Q: The target is a type II toxin-antitoxin system RelE/ParE family toxin from Alphaproteobacteria: MGYRFSEQALNDADALYQSSLDQFGPRAAERYFAFMLNAAQFAADHPLASPERTGSSIPLRVRYFGAHLLVYQTVEGGIVIQRIFHQNQDWFDLL

The starting nanobody, numbered sequentially, is: DVQLVESGGGLVQPGGSLRLSCAASESILGTRFLAWYRQGPGEQRELVAVIQSGGAGVYADSVKGRFTISRDNAKNMVYLLMSNLRPEDTAVYYCNRLSNGPWGQGTQVTVSS

This is the structural model for those sequences.
Amino acid sequence: MGYRFSEQALNDADALYQSSLDQFGPRAAERYFAFMLNAAQFAADHPLASPERTGSSIPLRVRYFGAHLLVYQTVEGGIVIQRIFHQNQDWFDLL
Amino acid sequence: DVQLVESGGGLVQPGGSLRLSCAASESILGTRFLAWYRQGPGEQRELVAVIQSGGAGVYADSVKGRFTISRDNAKNMVYLLMSNLRPEDTAVYYCNRLSNGPWGQGTQVTVSS
């Protein structure tokens, strides 16, 4: 099973990488980005393992990694990652 | 959509090296992420490496230290330099963006004695 990033999730991923680069340098940013991609692959391989988080018309699931989380939905052939949030954001309100 | 065409695959012995190429039909200057994926026999397609527009590569654990992704924005090319190849690296390799791209035909890499 594969994963894809929505356009908004691509923007979130870029912001995550840039913030990590600015705060911790290139090696740390690369390691954390790889950590995110591993979480994305786990979610794609086990799409129902994470609990559904819903208050919307579309069922969304959440997979935590480090201080962040992936918001994704299951689709034919895999998952689509819709957003990437810091766990301290009010991400419930942004869904 | 940008078309991406993979090439450079082949048969190589364990411990050998190959460089894969990915030619884009349009400029990649504005493309934030470009990636290599692979699909082994009977396996699901998996991410191998990702490169940002101006950044260093990010790698799957299985290839870290052995593979290097790079991009040449002026030539609209993405590369994957593979070294110290193992039989488990045998796969069709695909170049794509992280989101919503169609898949090309890929390029076959076979690592066998």

A: Every structure and binding effect described here is computed, not measured.

Q: The first mutant is F33Y+G101R, in the binder's CDR1 and CDR3. The starting design has no reliable pose, so neither old residue has known contacts. How is the predicted favourability of binding affected?

A: It is essentially unaffected. The added hydroxyl and positive charge leave the pose unresolved, and the starting design stays.

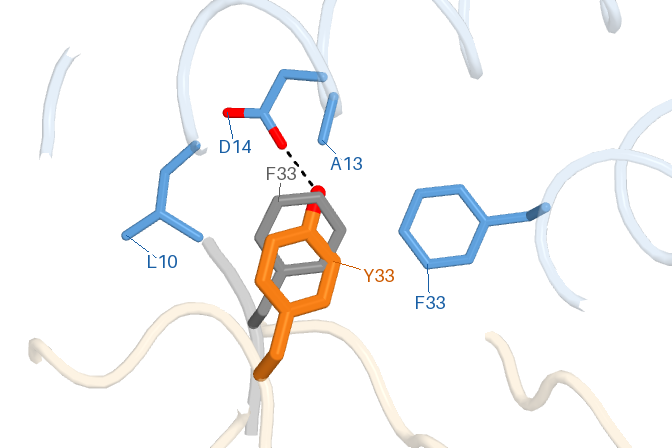
F33Y near target Leu10, Ala13, Asp14 and Phe33, with the old side chain gray, the new one orange and target residues blue. The close-ups each come from a single predicted structure, whose polar contacts are dashed; the discussion ignores those that don't recur across predictions.

Q: Y59F+L98T changes CDR2 and CDR3, again at residues without known contacts. Is predicted binding worse or better?

A: Neither. There is still no dependable pose, so this says little about either position, and the pair is dropped.

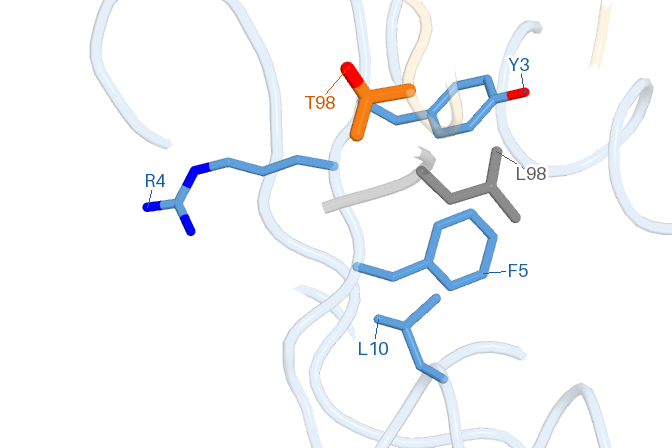
L98T near target Tyr3, Arg4, Phe5 and Leu10.

Q: S99G removes a CDR3 side chain whose contacts are likewise unknown. Would this mutant be expected to bind weaker or stronger?

A: Stronger, most likely, and it becomes the best design so far. A credible pose appears, with Gly99 just grazing the target's strand at Tyr3 and Arg4. Glycine's flexibility may help the neighbouring loop residues settle against that strand.

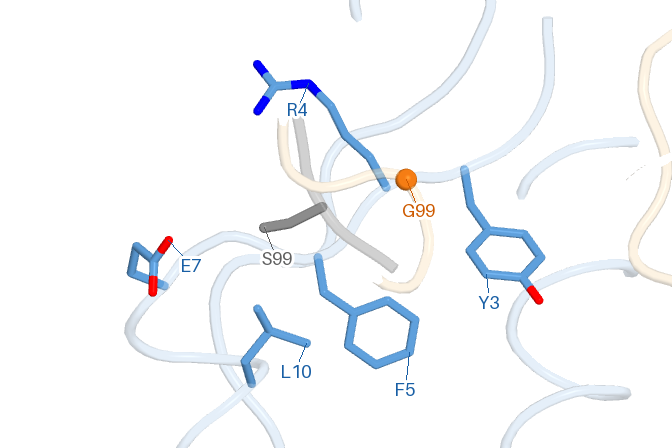
S99G with target Tyr3, Arg4, Phe5, Glu7 and Leu10.

Q: Binder Arg97, in CDR3, forms a salt bridge with target Glu7. What does R97I do to the computed favourability of binding?

A: It barely moves, so Arg97 stays. Isoleucine packs against target Leu10, and that hydrophobic contact may offset the lost charge pair.

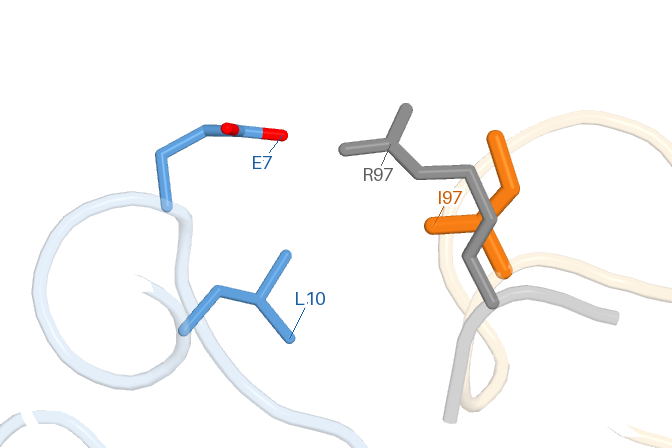
R97I with target Glu7 and Leu10.

Q: Binder Leu98 hydrogen-bonds backbone to backbone with target Phe5 and packs against Phe5 and Leu10, while Gly99 grazes the strand. Is modelled binding worse or better with L98Q+G99F?

A: About the same, and neither is kept. Gln98 retains only the Leu10 contact, and Arg97 loses its salt bridge. However, Phe99 lies against target Tyr3, Phe5 and Leu37, and binder Phe33 reaches Leu10, so new packing plausibly compensates.

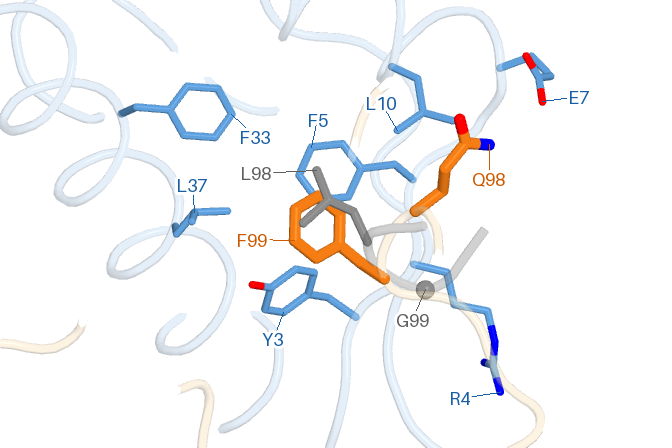
L98Q+G99F with target Tyr3, Phe5, Glu7, Leu10 and Leu37.

Q: Binder Val50, in CDR2, lightly touches target Phe33 and Leu37. Would V50W be predicted to bind weaker or stronger?

A: Weaker, most likely, so valine stays. The pose becomes uncertain. Tryptophan suits hydrophobic partners chemically, but may be too bulky for this space.

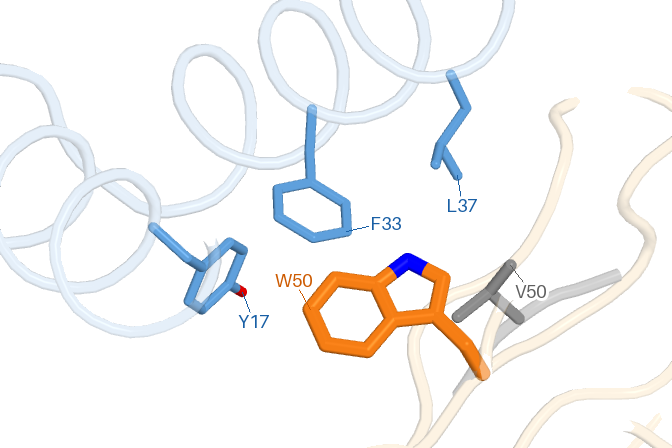
V50W with target Tyr17, Phe33 and Leu37.

Q: L98R+G99R replaces the leucine on target Phe5 and Leu10 and the glycine beside Tyr3 and Arg4. How does the predicted favourability of binding respond?

A: It falls sharply, no reliable pose remains, and the pair is discarded. Positive charges may fit poorly beside a hydrophobic patch and the target's Arg4, though neither mutation can be blamed individually.

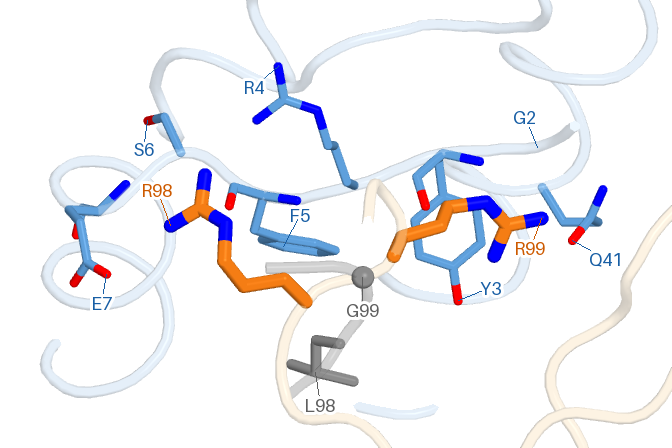
L98R+G99R laid onto the earlier design's pose, with target Tyr3, Arg4, Phe5 and Glu7.

Q: Binder Arg32, in CDR1, has no consistent contact. Asn100, in CDR3, hydrogen-bonds to the backbone of target Phe5 and packs on Leu10. Is computed binding worse or better with R32A+N100F?

A: Worse, with no trustworthy pose, so both are dropped. Phenylalanine cannot make asparagine's side-chain hydrogen bond, which is one possible cause, but losing Arg32 may also matter.

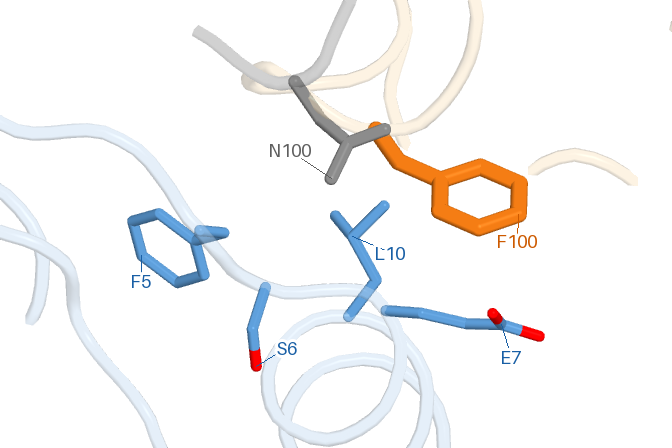
N100F with target Phe5, Ser6, Glu7 and Leu10.

Q: L98V shortens the leucine that pairs with the target's Phe5 backbone and packs on Phe5 and Leu10. Is weaker or stronger binding expected?

A: Weaker, most likely, and Leu98 stays. The pose is no longer secure. Valine is hydrophobic too, so reach or shape may be the issue: it branches close to the backbone, unlike leucine or the glutamine tolerated alongside Phe99.

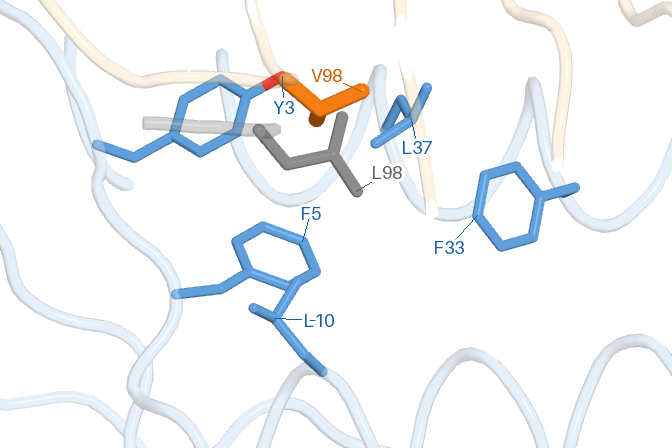
L98V with target Tyr3, Phe5, Leu10, Phe33 and Leu37.

Q: R97S+N100R replaces the binder's partners for target Glu7 and the Phe5 backbone. What happens to the modelled favourability of binding?

A: It goes down, the pose becomes doubtful, and neither is kept. Serine offers neither arginine's charge nor isoleucine's packing, and arginine may not reproduce Asn100's hydrogen bond. Either could contribute.

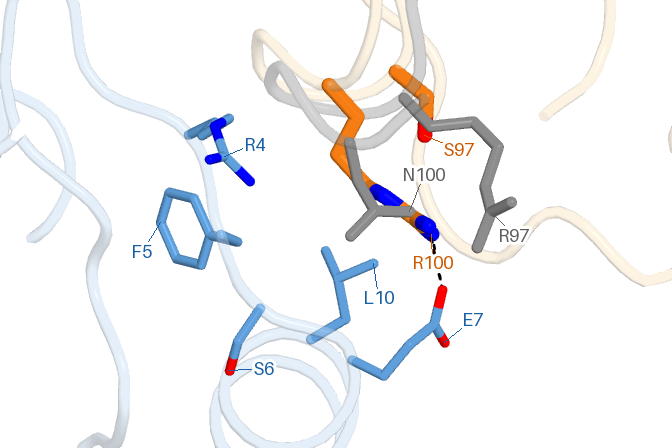
R97S+N100R with target Arg4, Phe5, Glu7 and Leu10.

Q: G99E puts an acid where glycine skims target Tyr3 and Arg4. Is predicted binding worse or better?

A: Neither, so Gly99 stays. Glu99 packs on target Leu10 but sits near the like-charged Glu7. Arg97's salt bridge and Asn100's hydrogen bond disappear, while Asn100 gains contact with target Arg4. These contacts don't readily explain why the losses cost so little.

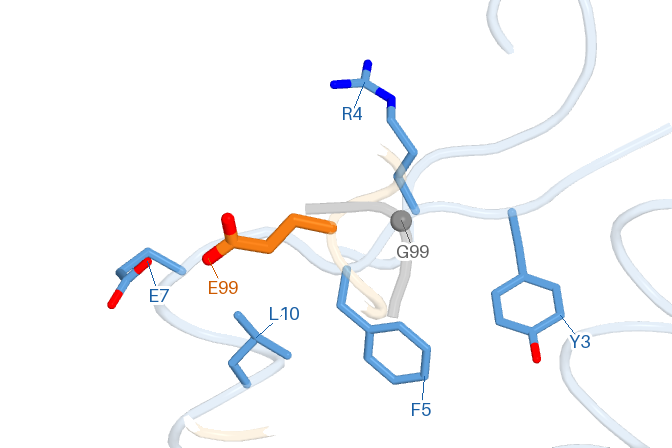
G99E with target Tyr3, Arg4, Phe5, Glu7 and Leu10.

Q: Binder Val58, in CDR2, rests against target Glu30 and Ala34. Would V58H be expected to bind weaker or stronger?

A: Weaker, most likely, and it is dropped. No clear pose survives. A larger, more polar ring may fit this surface less well than compact, nonpolar valine.

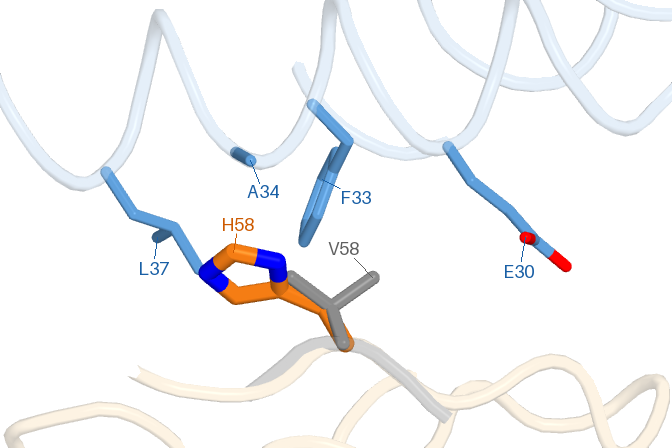
V58H with target Glu30, Phe33, Ala34 and Leu37.

Q: Binder Arg32 has no steady partner, and Gln52, in CDR2, packs on target Tyr17. How does R32K+Q52F affect the computed favourability of binding?

A: It goes up, making this the best design so far. Lys32 packs against target Asp14 and forms a salt bridge with it, while Phe52 contacts both Tyr17 and the target's Phe33. Binder Gln44 also gains a hydrogen bond to the target's Met1 backbone. Charge pairing and aromatic packing could both help, and their shares are unknown.

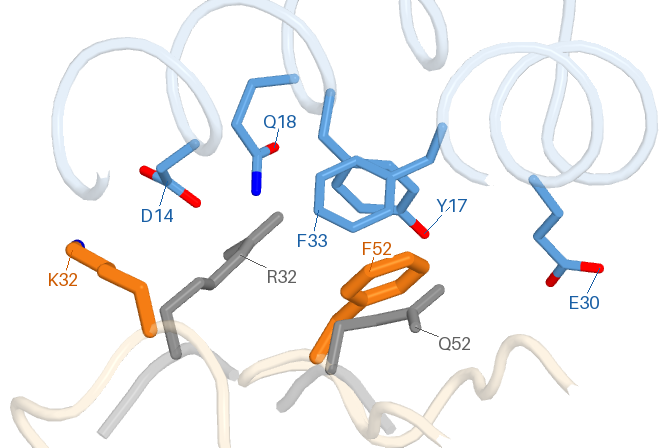
R32K+Q52F with target Asp14, Tyr17, Glu30 and Phe33.

Q: R97Y+G99W puts aromatic rings in place of the arginine paired with target Glu7 and the glycine near Tyr3 and Arg4. Is modelled binding worse or better?

A: Much worse, so both are discarded. Trp99 packs on target Phe5 and Leu10, but Tyr97 finds no steady partner, and Leu98 and Asn100 lose their hydrogen bonds to the Phe5 backbone. Together, the rings may pry CDR3 off the strand.

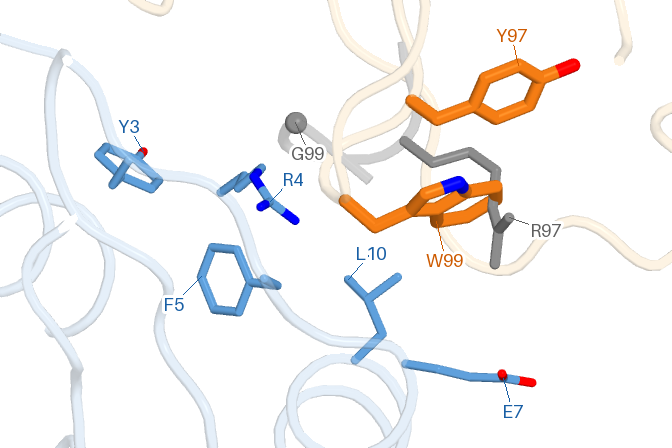
R97Y+G99W with target Arg4, Phe5, Glu7 and Leu10.

Q: Binder Phe52 lies against target Tyr17 and Phe33, and Gly99 hardly touches the strand. Would F52M+G99Y be predicted to bind weaker or stronger?

A: Probably neither, and the pair is not kept. Met52 holds the same partners, suggesting that a ring is optional there. Tyr99 packs on target Phe5 and Leu10, while Asn100 trades its hydrogen bond and Leu10 contact for packing on Arg4. Gains and losses seem to cancel.

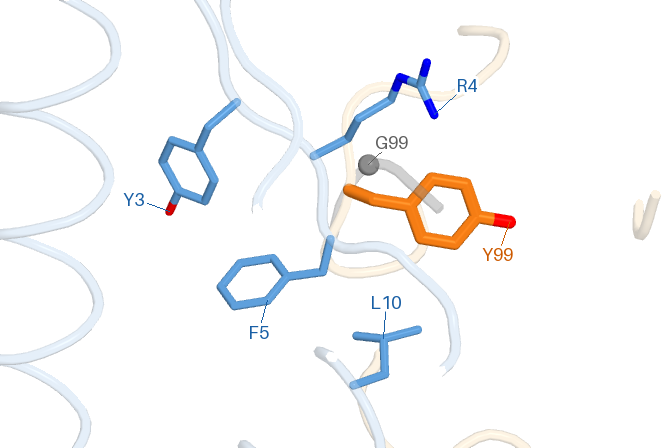
G99Y with target Tyr3, Arg4, Phe5 and Leu10.

Q: V58T+N100R changes the valine on target Glu30 and Ala34, and the asparagine on Leu10 and the Phe5 backbone. How is the predicted favourability of binding affected?

A: It goes down, and both are dropped. Thr58 only brushes valine's partners. Arg100 packs on target Glu7 and Leu10 and forms a salt bridge with Glu7, but lacks the backbone hydrogen bond and approaches the positive Arg4. The bridge apparently cannot cover the combined costs.

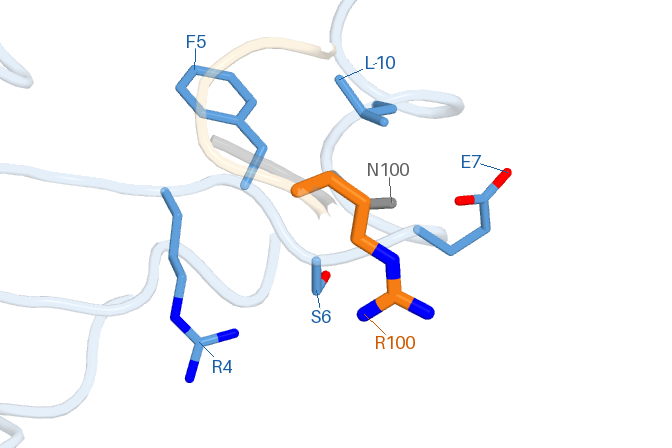
N100R with target Arg4, Phe5, Glu7 and Leu10.

Q: Binder Phe33 packs on target Leu10, Ala13, Asp14 and Phe33, while Ala56, in CDR2, barely reaches Tyr17 and Glu30. Is computed binding worse or better with F33L+A56R?

A: Much better, and this becomes the best design so far. Leu33 keeps the hydrophobic partners but leaves Asp14, which now takes hydrogen bonds from binder Ser53's backbone and side chain. Arg56 lies along target Tyr17 and Leu21, and Val50 packs on target Phe33. Binder Gln44 and Leu47 lose contact with target Met1 and Leu37, respectively. The smaller leucine may let CDR2 settle closer while arginine's long chain adds packing, but neither effect is isolated.

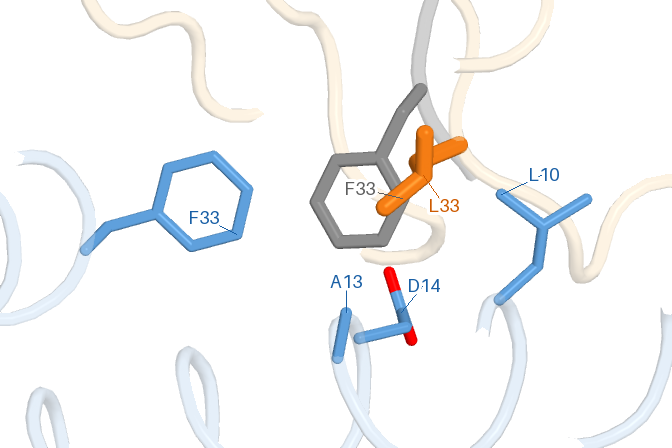
F33L with target Leu10, Ala13, Asp14 and Phe33.

Q: Binder Leu33 sits against target Leu10, Ala13 and Phe33, and Asn100 holds the Phe5 backbone and touches Leu10. Would L33Y+N100G be expected to bind weaker or stronger?

A: Far weaker, most likely, so it is discarded. The pose shifts. Tyr33 hydrogen-bonds to target Asp14 and packs on Asp14 and Phe33, while Gly100 makes no lasting contact. Ser53 loses Asp14, and Val50 loses target Phe33. Binder Arg56 gains a salt bridge with Glu30, and Leu47 and Val58 pack on Tyr3 and Ala34, evidently without compensating. Tyrosine may displace Ser53 while glycine loosens CDR3.

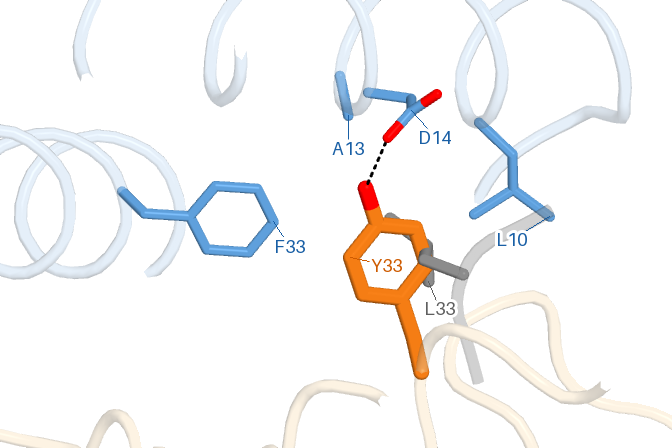
L33Y with target Leu10, Ala13, Asp14 and Phe33.

Q: Which design is best overall?

A: The one carrying R32K+F33L+Q52F+A56R+S99G, which has a confidently modelled interface and is predicted to bind far better than the start: DVQLVESGGGLVQPGGSLRLSCAASESILGTKLLAWYRQGPGEQRELVAVIFSGGRGVYADSVKGRFTISRDNAKNMVYLLMSNLRPEDTAVYYCNRLGNGPWGQGTQVTVSS

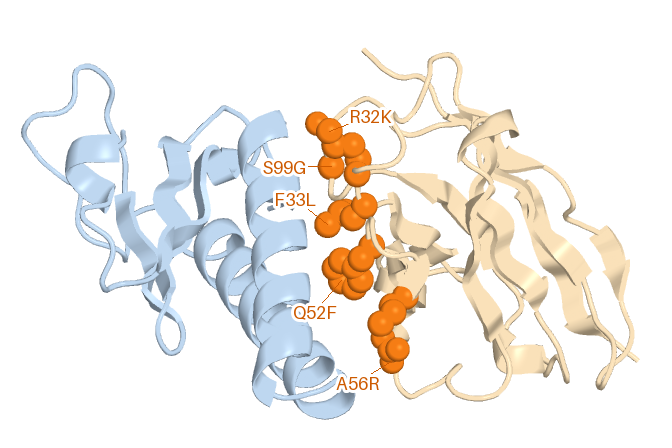
The whole final complex, with the target pale blue, the binder pale orange and side chains that differ from the start as orange spheres.

Q: What does this target want from a binder?

A: The predictions favor a CDR3 that grips the target's strand. Leu98 pairs with the Phe5 backbone, Asn100 adds a hydrogen bond to it, and both pack on Leu10. Glycine is favored over serine at binder position 99, and some larger residues are tolerated there without gain.

On the target's helices, they favor hydrophobic packing: binder Leu33 against Leu10, Ala13 and Phe33, Val50 against Phe33, and phenylalanine, or perhaps methionine, at 52 against Tyr17 and Phe33. Arg56 supplies a long side chain over Tyr17 and Leu21, and Val58 a compact one against Tyr17 and Glu30.

The target's acids take polar partners. Binder Ser53 hydrogen-bonds to Asp14, framework Lys64 pairs with Glu30, and Arg97 and Lys32 pair with Glu7, the lysine having moved from Asp14. Isoleucine can stand in at 97, so that bridge appears replaceable.

The predictions disfavor tryptophan at binder position 50, histidine at 58 and valine at 98. With less certainty about individual causes, they also disfavor arginines at both 98 and 99, large rings at both 97 and 99, and tyrosine at 33 combined with glycine at 100. Every mutant replacing Asn100 fares worse in the predictions, though always with a second mutation, so keeping it is the safer choice.